# An antibody Fv against an HD domain-containing protein

The starting design was an antibody Fv modelled against an HD domain-containing protein from Heliobacteriaceae. Its long CDR-H3 supplied much of the interface, flanked by CDR-H1, CDR-H2 and CDR-L1. All structures and binding effects described here were computed, not measured.

Target: MQLHADQERKLSKNEMLYCSERRRPYVGHLLAVASMLIECGRPEEEVIAALLHDAVEDQGGRAMAEKIASLFGQDVRDLVLECSDADDTPKPPWLERKQKYLAHLEEASTGALYVSLADKIHNGRSLLHDIERYGEEVWSRFHATKEQTLWYYDEFSKVIRRRLPDEVLVREVTQIVKELHRISSLK

Starting design: VH: QVQLVQSGAEVKKPGSSVKVSCKASGGIFIIHAYSWVRQAPGQGLEWMGGIIVEYGITNYAQKFQGRVTITADESTSTAYMELSSLRSEDTAVYYCARLKSYDEIPYSLDEYYPEIWGQGTTVTVSS VL: QSALTQPASVSASPGQSITISCTGTSSDIGGYGYVSWYQQHPGKAPKLLIFDVNQRASGVSHRFSGSKSGNTASLTISGLQAEDEADYYCASSSSSTPIVFGTGTKVTVL

Numbering runs sequentially along each chain, without an antibody scheme. VH I28, I30 and I31 rested against target Y134, while VH R98 formed a salt bridge with target E137. VH E54 paired with target R24 and R141, and VH D103 with target R97 and K98. CDR-L1 met the target loop at K91. Each design was made from, and compared with, the best so far, called the template.

## The VH loops

Binding to the target was examined for VH S101P, and the prediction was a large loss relative to the template. Serine in this CDR-H3 position had made backbone hydrogen bonds with target R141 and H143 and lain against F142. With proline, no reliable pose emerged. Proline lacks an amide hydrogen and restricts the backbone, which probably disrupted that pairing.

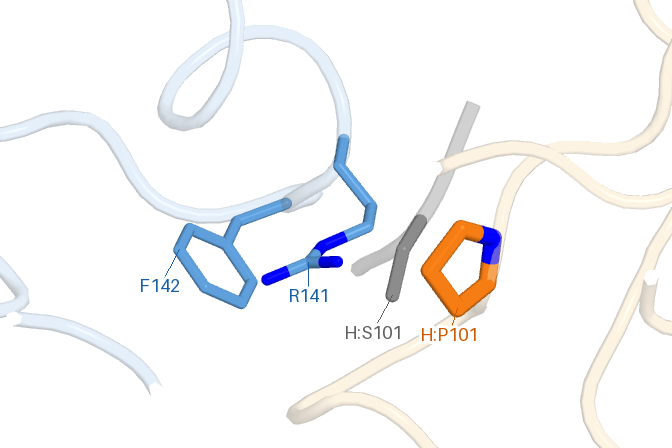
VH S101P beside target R141 and F142, with the old side chain gray, the new one orange and target residues blue. Each close-up shows one of several predicted models, with close polar atoms joined by dashes; some don't hold up in repeat predictions, and the text doesn't count them.

It seemed that VH T58D left predicted affinity about where it was. The CDR-H2 threonine had no persistent partner, and aspartate only grazed target N14. Although the pose shifted, this peripheral side chain apparently contributed little.

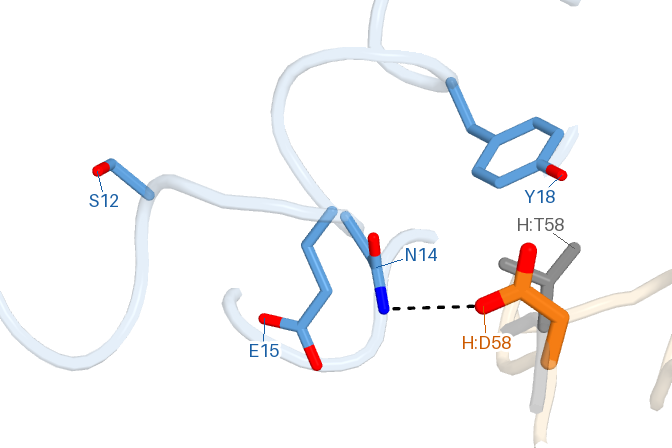
VH T58D with target S12, N14, E15 and Y18.

With VH E54N+G56Q+S101V+D110Y, modelled binding went down. V101 kept the backbone bonds, Q56 met target R23, and Y110 brushed target D58. Neutral N54, however, gave up the salt bridges to target R24 and R141. That loss was a plausible cause, although the simultaneous changes and a shifted pose prevented a firm assignment.

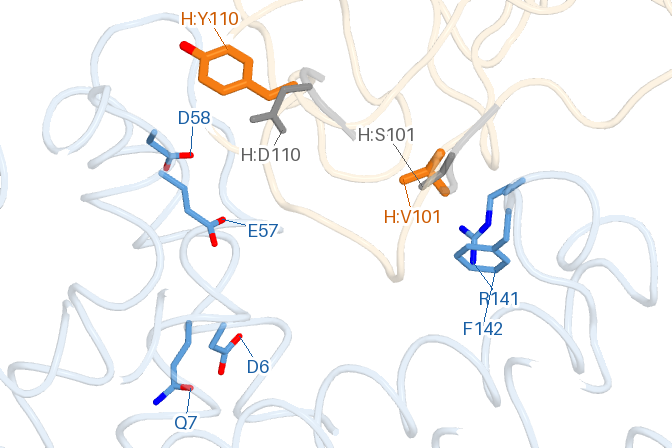
VH S101V and D110Y with target E57, D58, R141 and F142.

For VH G27K+I31Y+T58W+D110N, the computed result was a large loss of binding. No trustworthy pose was obtained. In the template, VH G27 had skimmed target E137, and I31 had fitted against target Y134, E137 and V138, while the other two positions lacked stable contacts. Larger residues may have crowded CDR-H1, but no change was tested alone.

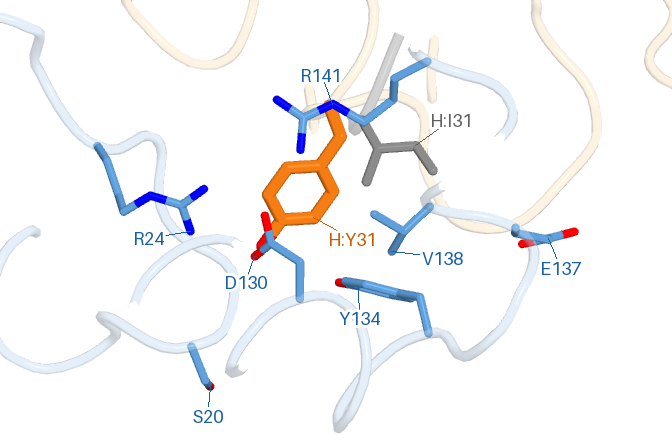
VH I31Y with target Y134, E137, V138 and R141.

VH E54D+G56R+T58K+S101E appeared to leave predicted affinity much as before. The shorter D54 retained a salt bridge to target R24 only. R56 lay against target Y18 and R23, bringing like charges together, and K58 just reached Y18. In the shifted pose, E101 preserved the backbone bonds, as valine had, suggesting that this position served chiefly through its main chain.

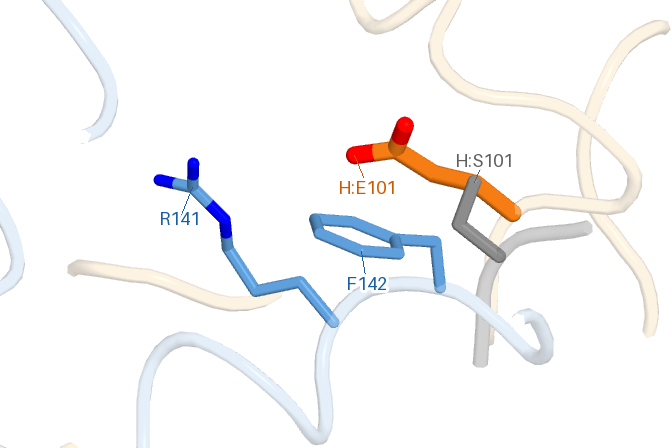
VH S101E with target R141 and F142.

With VH N59L, expected binding stayed put. Asparagine had made no lasting contact, and leucine only brushed target Y18, probably burying too little surface to matter. New contacts from VL to the target loop around K91 brought no net benefit.

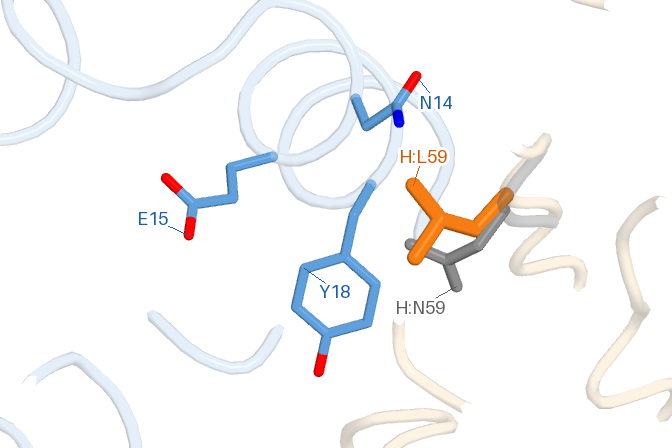
VH N59L with target N14, E15 and Y18, the old binder overlaid on the new pose.

Examination of VH Y55L gave predicted binding on a par with the template. The pose moved, but leucine rested against target R24 as tyrosine had, so the aromatic ring and hydroxyl seemed dispensable. The starting design remained the template.

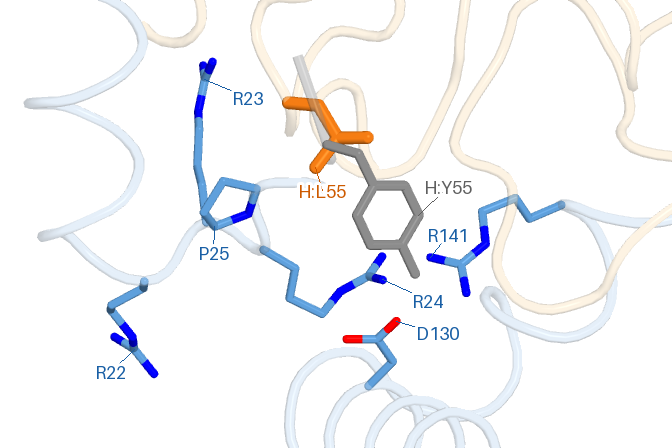
VH Y55L with target R22, R23, R24 and P25.

## CDR-H3 and the neighbouring VL loops

The combination of VH L99E+D103E+I105S and VL Y32S appeared to raise predicted affinity. VH E103 kept the salt bridges to target R97 and K98, while position 99 still lacked a stable partner. VH S105 gave up isoleucine's packing on target N123, S126 and L127, and VL S32 lost tyrosine's packing and backbone bond at target K91.

In the shifted pose, however, VH Y102 gained a backbone hydrogen bond to target R97, and VH E104 left target F142 for K98 and Y152. Smaller side chains may have let the loops settle differently, though no single change could be credited. This design became the template.

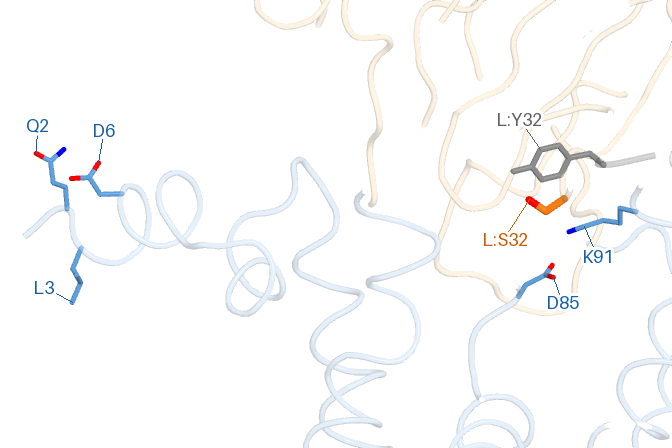
VL Y32S with target D85 and K91.

When VH Y55R+E103N and VL F51Y+D52E were introduced, computed binding fell. VH R55 found no consistent partner, where tyrosine had lightly touched target P25 and D130. VL Y51 still met target H143, and VL E52 kept the bonds to target W94, R97 and H143, though not the packing on P93. VH N103 lost both salt bridges to target R97 and K98, the likeliest, though unisolated, explanation.

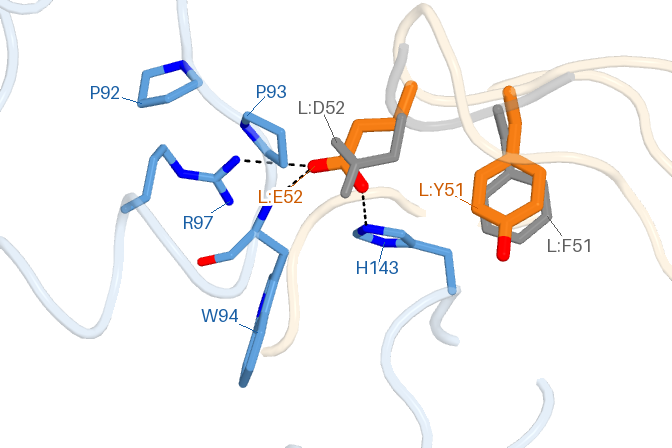
VL D52E and F51Y with target P93, W94, R97 and H143.

Binding was next examined for VH P106A, and the prediction was a gain over the template. Neither residue held a steady contact with the target. Nearby, however, VH S105 gained a hydrogen bond to target N123, and VH E104 returned to target F142. Removing the proline ring probably freed CDR-H3 to position these neighbours. The change was carried forward.

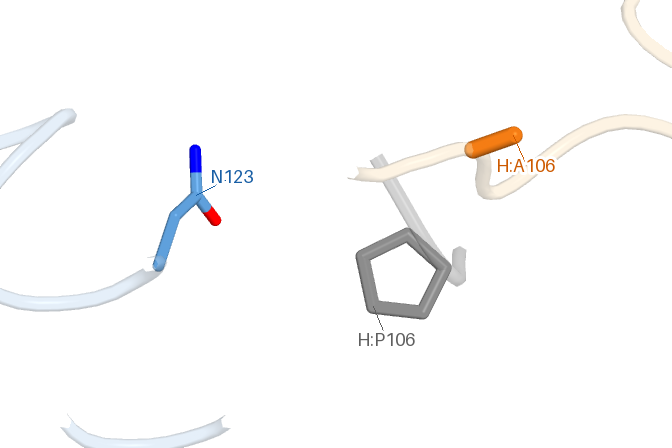
VH P106A with target N123.

VL N54D seemed to leave modelled affinity unchanged. Both CDR-L2 side chains only grazed target P93, which offered no partner for the added charge.

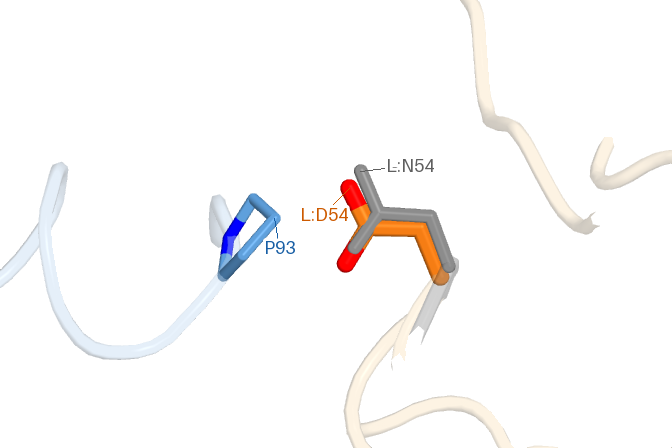
VL N54D with target P93.

With VH Y107F, predicted binding dropped sharply. Phenylalanine still lay against target Y26 and H29 and also reached H122, but VH S101 lost its packing on target F142 and VH Y102 its bond to target R97. The tyrosine hydroxyl may have helped position the loop: it appeared able to bond to target H29 in some models, although not steadily in this template. The local contacts did not fully explain so large a loss.

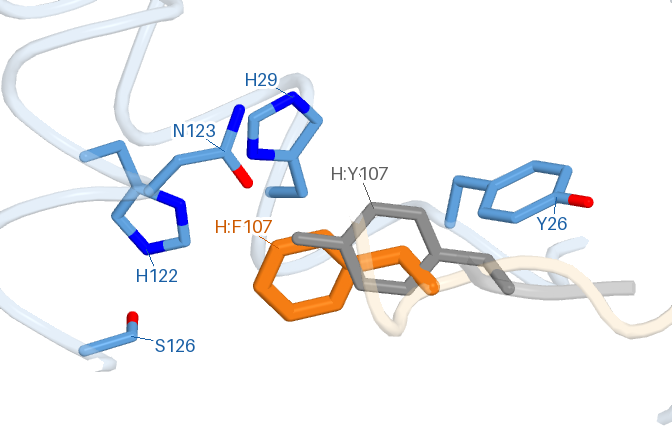
VH Y107F with target Y26, H29, H122 and N123.

## Around CDR-H2 and CDR-L1

For VH I57P, the computed outcome was parity with the template. Isoleucine had only skimmed target R22, and proline made no lasting contact. Unlike position 101, this site had no backbone bond to the target to lose, which may explain its tolerance.

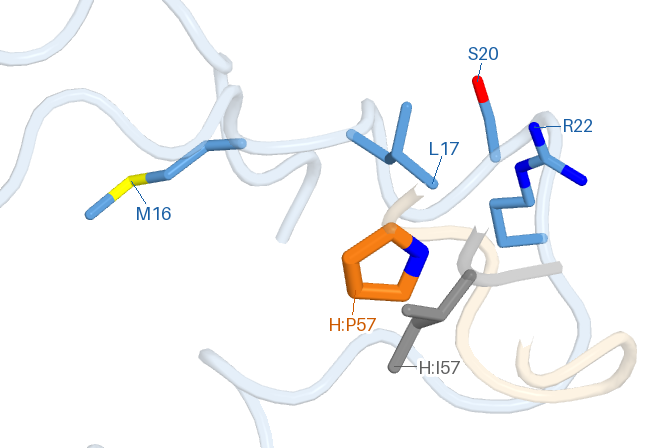
VH I57P with target M16, L17, S20 and R22.

It appeared that VL I29F left predicted affinity higher. Isoleucine had scarcely reached target P90, whereas phenylalanine packed against T89 and P90 and made a backbone hydrogen bond to T89. Aromatic rings pack well against proline, which probably outweighed the contacts VH E104 lost with target W94 and K98 as the pose shifted. This change was kept.

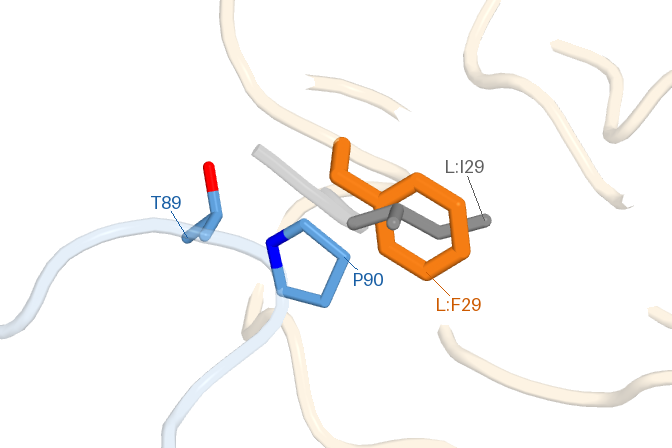
VL I29F with target T89 and P90, the old binder overlaid on the new pose.

## What the target favors

The best design carried VH L99E+D103E+I105S+P106A and VL I29F+Y32S. It had a confidently modelled interface and was predicted to bind far better than the starting design.

Final design: VH: QVQLVQSGAEVKKPGSSVKVSCKASGGIFIIHAYSWVRQAPGQGLEWMGGIIVEYGITNYAQKFQGRVTITADESTSTAYMELSSLRSEDTAVYYCAREKSYEESAYSLDEYYPEIWGQGTTVTVSS VL: QSALTQPASVSASPGQSITISCTGTSSDFGGSGYVSWYQQHPGKAPKLLIFDVNQRASGVSHRFSGSKSGNTASLTISGLQAEDEADYYCASSSSSTPIVFGTGTKVTVL

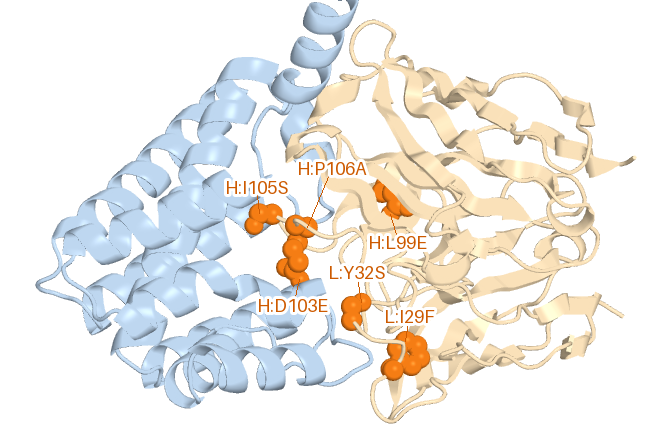
The final complex, with the target pale blue, the binder pale orange and side chains differing from the start shown as orange spheres.

The predictions favored a CDR-H3 whose backbone at VH 101 paired with target R141 and H143, with tyrosine at VH 107 against target Y26 and H29. Alanine was preferred to proline at VH 106, where it seemed to let VH S105 reach target N123. An aromatic ring at VL 29 suited target T89 and P90.

Evidence from combined changes also favored acids at VH 54 and 103, facing target R24 and the R97 and K98 pair, and keeping the CDR-H1 isoleucines against target Y134. Individual changes at VH 55, 57, 58 and 59 and VL 54 made little difference. The models argued most clearly against proline at VH 101 and removal of the VH Y107 hydroxyl, and more tentatively against neutralizing those acids or crowding CDR-H1.